# Minibinder mutations against an RbsD/FucU family protein

The target was an RbsD/FucU family protein from Kallipyga.

Target sequence: MLRGIPSTISSDLLKAMADMGHGDLIVVADHFYPPYSKSPNARSIQAKGMNCATLIGDMLKLFPLDADFSEYPVLCMVPDGSGKEALMDQTAAQDVIEKVIENGYSESSIGAIERSKFYDLAAQAFATVCTSEQEPYGCFILKKGVN

Starting binder: SFREEDYGEGAAVLLYIRARRRAKKEGRPYSPEEWRREMVAEVERKGRNASPEILRAVKERIEAVAERYKEKEQ

Folding the sequences together gives this model.
């Protein structure tokens, strides 16, 4: 076990985060997400037994978000035809938002993205992390920044 | 430090959602008017050295978000 690395971070996830370049995308997905059809060129990483907020909170201890060069380095999936107001009803997203704020980012770095557009962007992901998150729309895209 | 972008329309929506979440976890009644008062007080405190035009714009966004949710949550 490495010092300073949360035990929730697998060796595959650690390697993926380290290998990502500035601006690369990582999907942190719920139980229902189909990684091979939606992110066919991405590494598929399993994080069974975890929800998204716990995992993202631990990832953000190591993974810099692209807050300086991107409008929304954190994107929360919402239903087609909706926007940020839908997050009022999404407990998983609310928990993730709290983790993002706890790690020193602001609400201005967090956006909402419709499910159909989420999948379009996820096709460009470097990696997909499949969690046991049970809430519908419990999927997120993080964009890597610079140290 | 005070940044206007932290109170843009989209950011203000998330600030409201987070405040509502906190109130629910504490078991207390929640109102957009209470949120508005808290946010205006925060902006006046943190932005006391900001230009009057910036403060007015930020307060107007806070008012608009509060009014939107006053109608929806009643």
């Amino acid at each position: 076990m490495l010092r300073g690395i949360p035990s929730t971070i697998s060796s595959d996830l650690l390697k993926a985060m380290a290998d990502m370049g500035h601006g690369d995308l990582i999907v942190v997905a719920d139980h229902f997400y189909p990684p091979y059809s939606k992110s066919p060129n991405a590494r598929s990483i399993q994080a069974k037994g975890m929800n998204c907020a716990t995992l993202i909170g631990d990832m953000l201890k190591l993974f810099p978000l692209d807050a300086d060069f991107s409008e929304y380095p954190v994107l929360c999936m919402v239903p087609d035809g909706s926007g940020k107001e839908a997050l009022m009803d999404q407990t998983a997203a609310q928990d993730v938002i709290e983790k993002v704020i706890e790690n020193g980012y602001s609400e201005s770095s967090i956006g909402a993205i419709e499910r159909s557009k989420f999948y379009d962007l996820a096709a460009q992901a470097f990696a997909t992390v499949c969690t046991s998150e049970q809430e519908p729309y419990g999927c997120f895209i993080l964009k890597k920044g610079v140290n | 430090s005070f940044r206007e972008e932290d109170y843009g329309e989209g950011a203000a929506v998330l600030l409201y959602i987070r405040a509502r979440r906190r109130a629910k976890k504490e078991g207390r009644p929640y109102s957009p008017e209470e949120w508005r008062r808290e946010m205006v007080a925060e902006v006046e405190r943190k932005g006391r050295n900001a230009s009057p035009e910036i403060l007015r714009a930020v307060k107007e966004r806070i008012e608009a978000v509060a009014e939107r949710y006053k109608e929806k949550e009643q």

All structures and outcomes here were computed, with each effect judged by comparing predicted interfaces, and nothing was measured.

## Round 1: A11V

Binding was predicted to drop with A11V. In the binder's first helix, A11 lay against target E107 and S108, as did valine. Binder Y69 gained a contact with target E85, but binder loop residues R3 and D6 lost their hydrogen bonds to target S106. The extra bulk added no partners at position 11, and the starting design remained the parent.

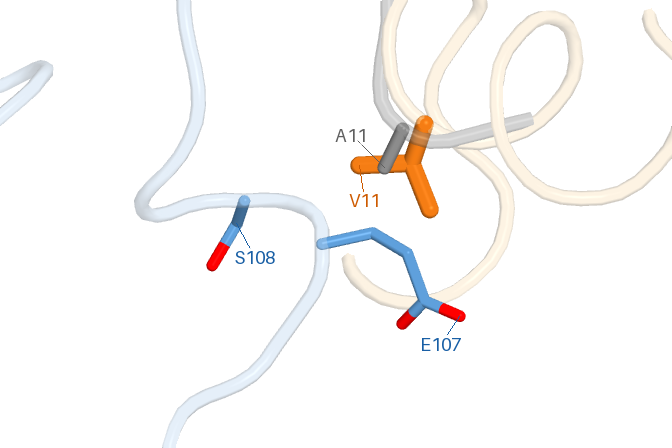
A11V beside target E107 and S108, with the old side chain gray, the new one orange and target residues blue. These views use one predicted model apiece and draw its polar contacts as dashes; the text goes by what most predictions agree on, which may be fewer bonds.

## Round 2: R18L

The binder with R18L was predicted to underperform the parent. From the first helix, R18 packed against target I97, E98, I101 and E107, forming salt bridges with the glutamates. Leucine touched only I97 and E107. Binder K25 picked up a salt bridge to target E98, while binder R3 lost its hydrogen bond to target S106. This mixed oily and acidic patch probably suited arginine's long stem and charged tip.

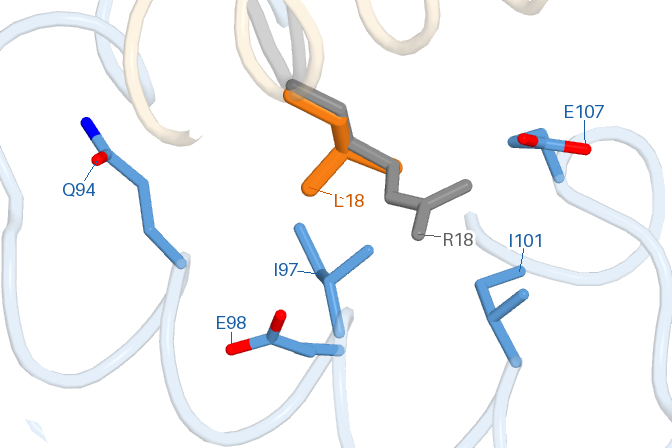
R18L with target Q94, I97, E98, I101 and E107.

## Round 3: R21N

With R21N, the modelled association deteriorated sharply. R21, about a helical turn beyond R18, had rested on target Q94 and formed salt bridges with D95 and E98. The variant could not be placed reliably on the target. Asparagine may have been too short to reach this surface, and it is also a poor helix former.

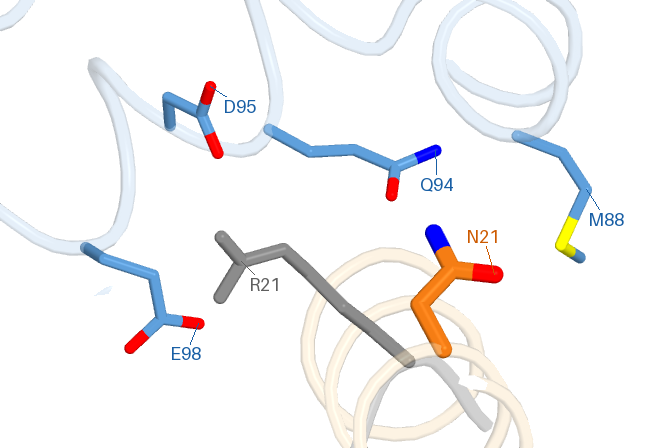
R21N laid onto the earlier design's pose, with target M88, Q94, D95 and E98.

## Round 4: A12L

The prediction was that A12L strengthened binding. Neither alanine nor leucine made steady contact with the target from this first-helix position, so the contacts did not explain the gain. Leucine might have supported the binder's own fold. A12L was carried forward as the new parent.

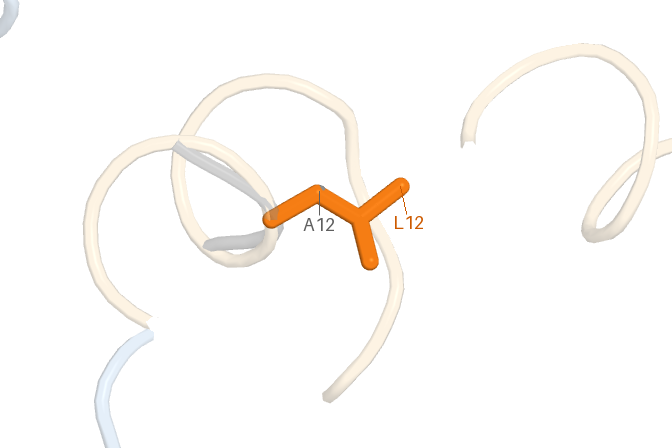
A12L, with no target residue close enough to be drawn.

## Round 5: A11V

On the parent carrying L12, predicted binding stayed about level with A11V. Valine again kept alanine's contacts with target E107 and S108, and binder D6 again lost its hydrogen bond to target S106. The same mutation had been unfavorable in round 1, so its cost seemed to depend on the background. It helped in neither and was not kept.

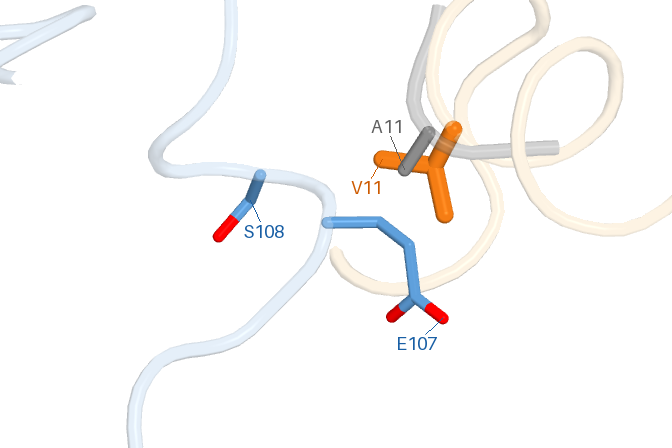
A11V with target E107 and S108.

## Round 6: R21M

The binder with R21M roughly matched the parent in the prediction. Methionine gave up arginine's contact with target Q94 and its salt bridges to D95 and E98, and lay against E98, I101 and E102 in a shifted pose. Binder E9, V13 and L14 gained contacts with target E85, M88 and I97, respectively. Binder A11 left target E107 and S108, and binder D6 lost its bond to S106. New packing apparently offset the losses, but the parent stayed.

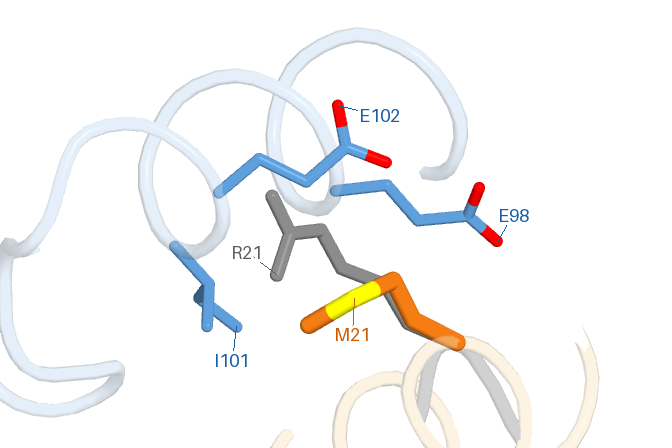
R21M with target E98, I101 and E102, with the old binder laid onto the new pose.

## Round 7: R18K

With R18K, the computed association deteriorated. Lysine kept the salt bridge to target E107 and the contact with I101, but lost arginine's hold on I97 and E98. The pose shifted, bringing binder E9, V13 and I17 against target E85, M88 and I97, respectively, while binder D6 and A11 lost their contacts with target S106 to S108. Positive charge alone seemed insufficient, perhaps because arginine's broader tip was needed to span the glutamates.

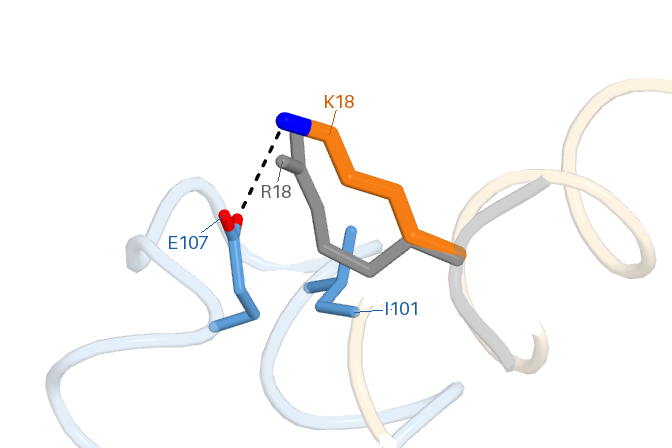
R18K with target I101 and E107, with the old binder laid onto the new pose.

## Round 8: V13T

V13T was expected to leave binding about unchanged. Valine in the first helix rested against target K84, and threonine did the same. The two have similar shapes, and this contact apparently tolerated a hydroxyl in place of a methyl. The mutation was not kept.

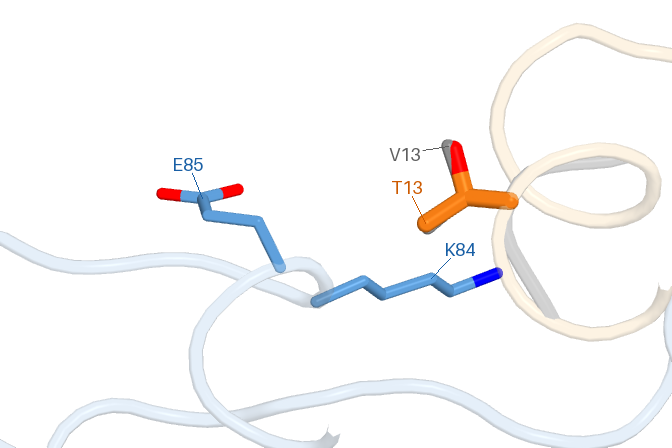
V13T with target K84 and E85.

## Round 9: L15P

Predicted binding fell with L15P. Proline preserved leucine's contact with target E107, but binder A11 came away from E107 and S108, and binder D6 lost its bond to S106. Binder V13 and Y69 gained contacts with target E85, and binder R20 hydrogen-bonded to the backbone of target M88. Proline lacks the backbone NH that a helix relies on, so it may have distorted the main binding helix.

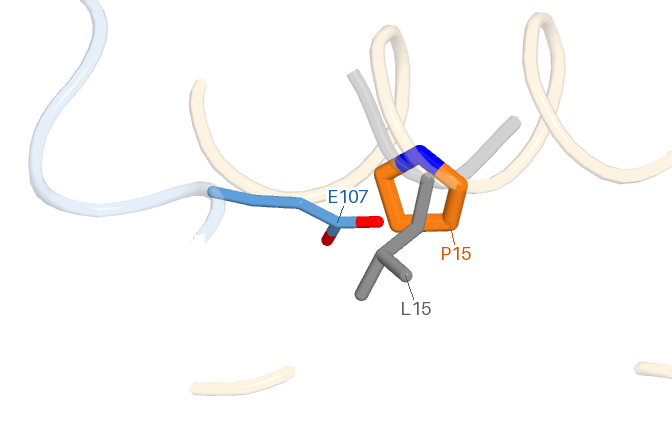
L15P beside target E107.

## Round 10: G10Y

The binder with G10Y was predicted to fall far short of the parent. G10, early in the first helix, had only grazed target K84. With tyrosine there, no dependable binding arrangement emerged. The likeliest reason was that a large aromatic ring did not fit where the helix approached the target.

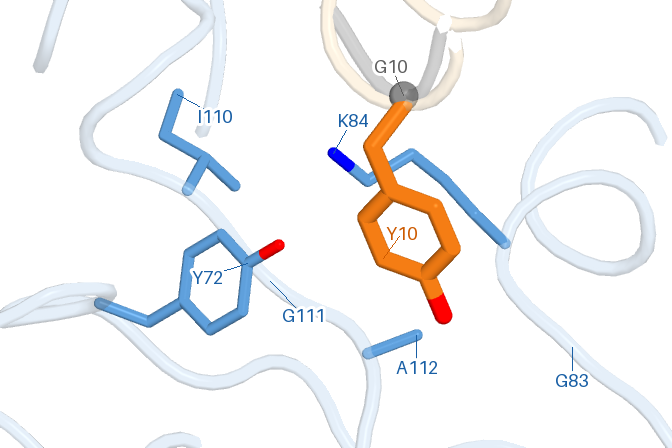
G10Y with target Y72, G83, K84, I110, G111 and A112.

## Round 11: A11Y

With A11Y, the modelled association became much weaker. Alanine had sat against target E107 and S108, whereas the tyrosine variant's position on the target was uncertain. Together with the valine rounds, this suggested limited room at position 11, where a modest enlargement could sometimes be absorbed but a ring could not.

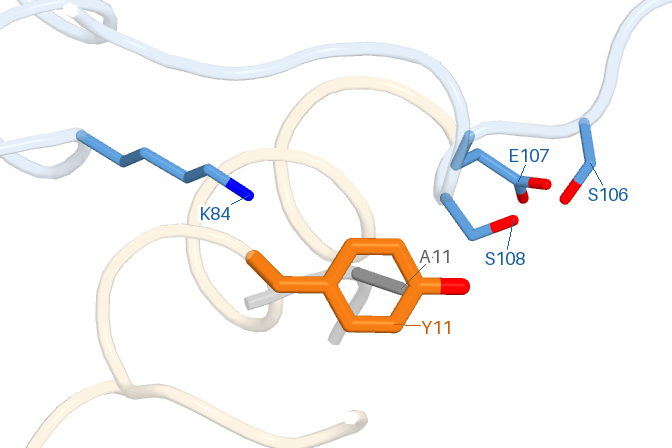
A11Y with target K84, S106, E107 and S108.

## Round 12: R21Y

R21Y made little difference to predicted binding. Tyrosine lost the salt bridges to target D95 and E98, but kept the contact with Q94 and added T91. As with methionine, a large neutral side chain could stand in for arginine. Reach and packing therefore seemed more important here than charge, although asparagine had been tested on an earlier parent. R21 was retained.

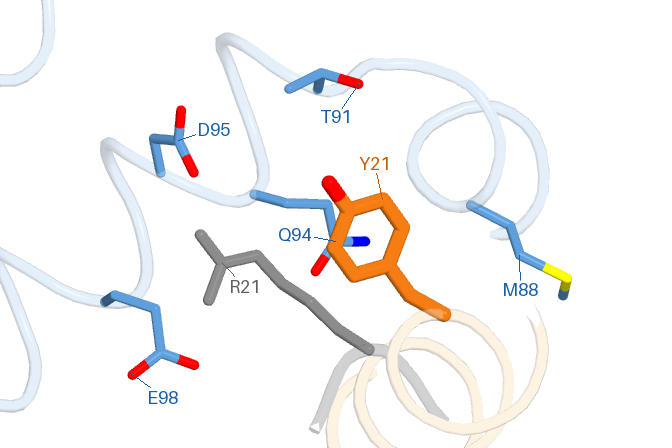
R21Y with target M88, T91, Q94, D95 and E98.

## Round 13: I17M

Computed binding held about steady with I17M. From the first helix, isoleucine packed against target L87, M88 and Q94, and methionine extended this to I97. Binder R21 gained a hydrogen bond to the backbone of target Q94, but binder R18 lost contact with target I97, and binder R20 with M88. This largely hydrophobic patch seemed to accept either side chain, and I17 stayed.

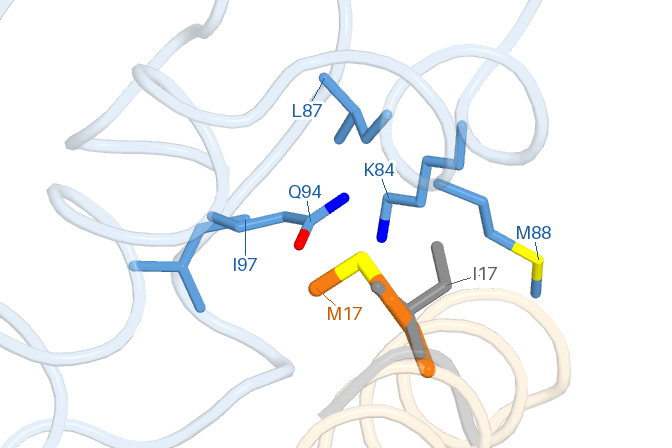
I17M with target K84, L87, M88, Q94 and I97.

## Round 14: V13A

The binder with V13A was predicted to perform about as well as the parent. Alanine lost valine's contact with target K84 and found no steady replacement. Binder Y69 and E73 gained contacts with target E85 and M88, respectively, while binder Y16 left M88 and binder D6 lost its bond to target S106. Like threonine, alanine suggested that position 13 was undemanding. It was not kept.

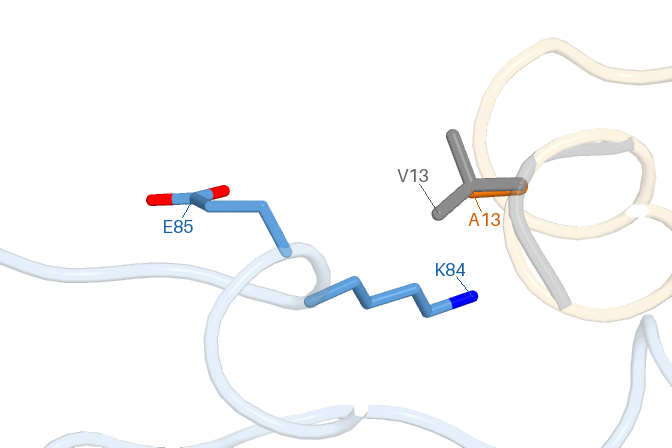
V13A with target K84 and E85.

## Round 15: L14D

With L14D, the predicted association worsened greatly. L14 had nestled among target K84, E107 and the strand residue I110, and the aspartate variant had no reliable placement. The mutation probably removed important hydrophobic packing while forcing a negative charge into a sheltered site near target E107.

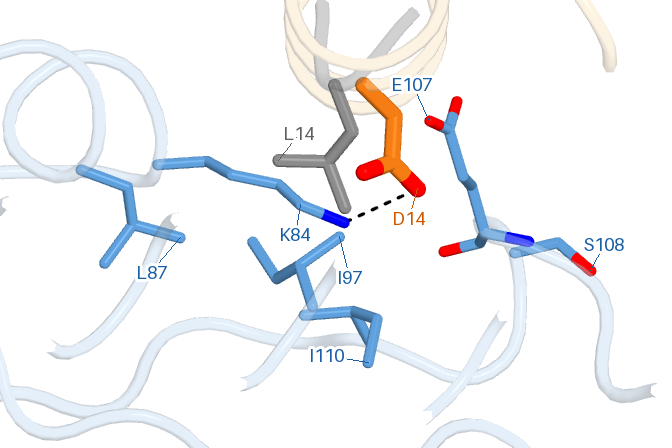
L14D with target K84, L87, I97, E107, S108 and I110.

## Round 16: Y69V

Y69V was expected to strengthen binding. In the binder's third helix, valine kept tyrosine's contact with target M88. Binder V13 and K72 gained contacts with target E85, and binder R20 formed a hydrogen bond to the backbone of target M88. Binder D6 lost its bond to target S106, and binder R21 its packing against Q94. The smaller side chain may have let its neighbors settle closer around target E85 and M88. A12L/Y69V became the parent.

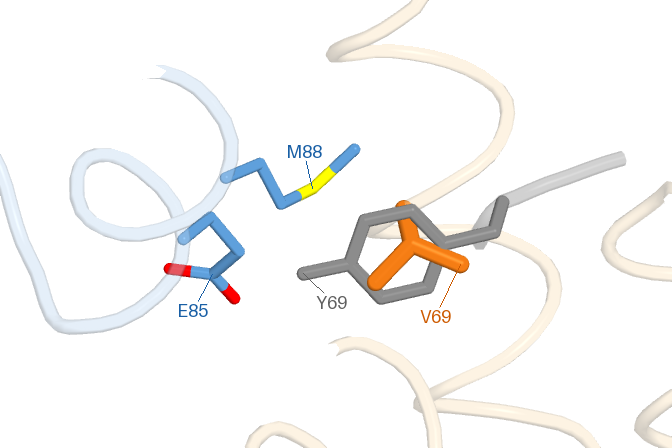
Y69V with target E85 and M88.

## Round 17: G10V

Predicted binding stayed about level with G10V. In this parent, G10 made a backbone hydrogen bond to target K84, which valine replaced with packing. Binder E9 gained a salt bridge to target K84, and binder R21 traded packing on target E98 for packing and a hydrogen bond with Q94. Binder A11 lost contact with target S108, and binder L14 with K84. Unlike tyrosine on the previous parent, valine seemed small enough to fit, but G10 was retained.

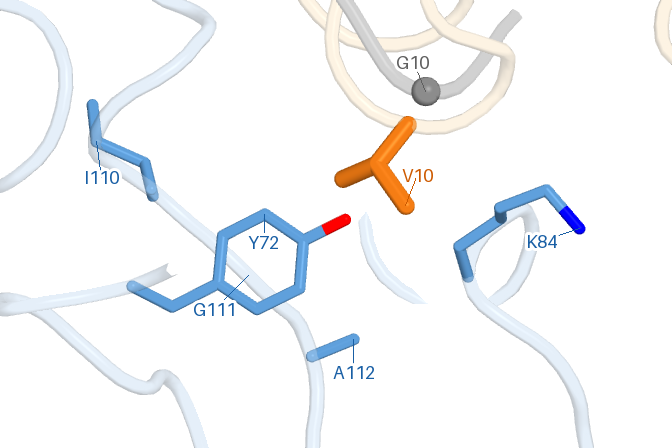
G10V with target Y72, K84, I110, G111 and A112.

## Round 18: K72Q

The binder with K72Q was predicted to bind less well than the parent. From the third helix, K72 packed against target E85 and M88 and formed a salt bridge with D89. Glutamine preserved the packing but offered D89 only a neutral hydrogen bond. Losing the positive charge beside this acidic patch was the likely cost, and K72 stayed.

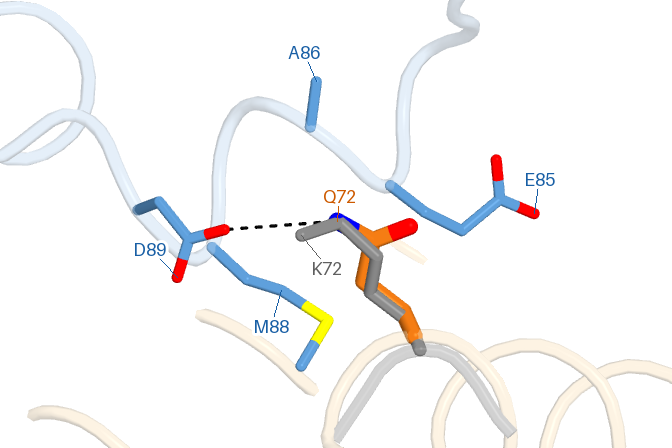
K72Q with target E85, A86, M88 and D89.

## The final design

The best design was A12L/Y69V, which had a confidently modelled interface and was predicted to bind far better than the starting binder.

Final binder: SFREEDYGEGALVLLYIRARRRAKKEGRPYSPEEWRREMVAEVERKGRNASPEILRAVKERIEAVAERVKEKEQ

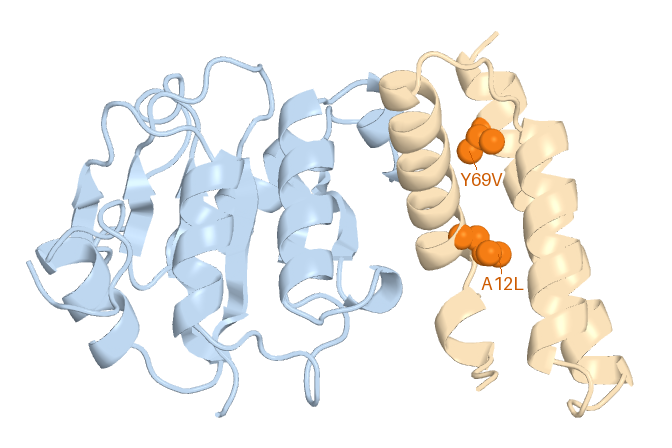
The final complex, with the target pale blue, the binder pale orange and the side chains that differ from the start shown as orange spheres.

## What this target wants

The predictions favored an intact first helix carrying hydrophobic side chains flanked by positive charge. Binder L14 packed against target K84, E107 and I110, while isoleucine or methionine at binder position 17 covered target L87, M88 and Q94. Position 18 favored arginine, which crossed target I97 and I101 and paired with E98 and E107. Position 21 accepted arginine, methionine or tyrosine, suggesting a need for reach more than charge.

In the third helix, the predictions favored valine over tyrosine at position 69, against target M88, and lysine at position 72, beside target D89. Binder R68 also formed a salt bridge with target E85. Elsewhere, leucine was preferred to alanine at position 12 despite making no steady target contact, position 13 was permissive, and the loop hydrogen bonds to target S106 appeared dispensable.

Positions 10 and 11 were best kept small. The predictions argued against tyrosine at either, aspartate at 14, proline at 15, leucine or lysine at 18, asparagine at 21 and glutamine at 72.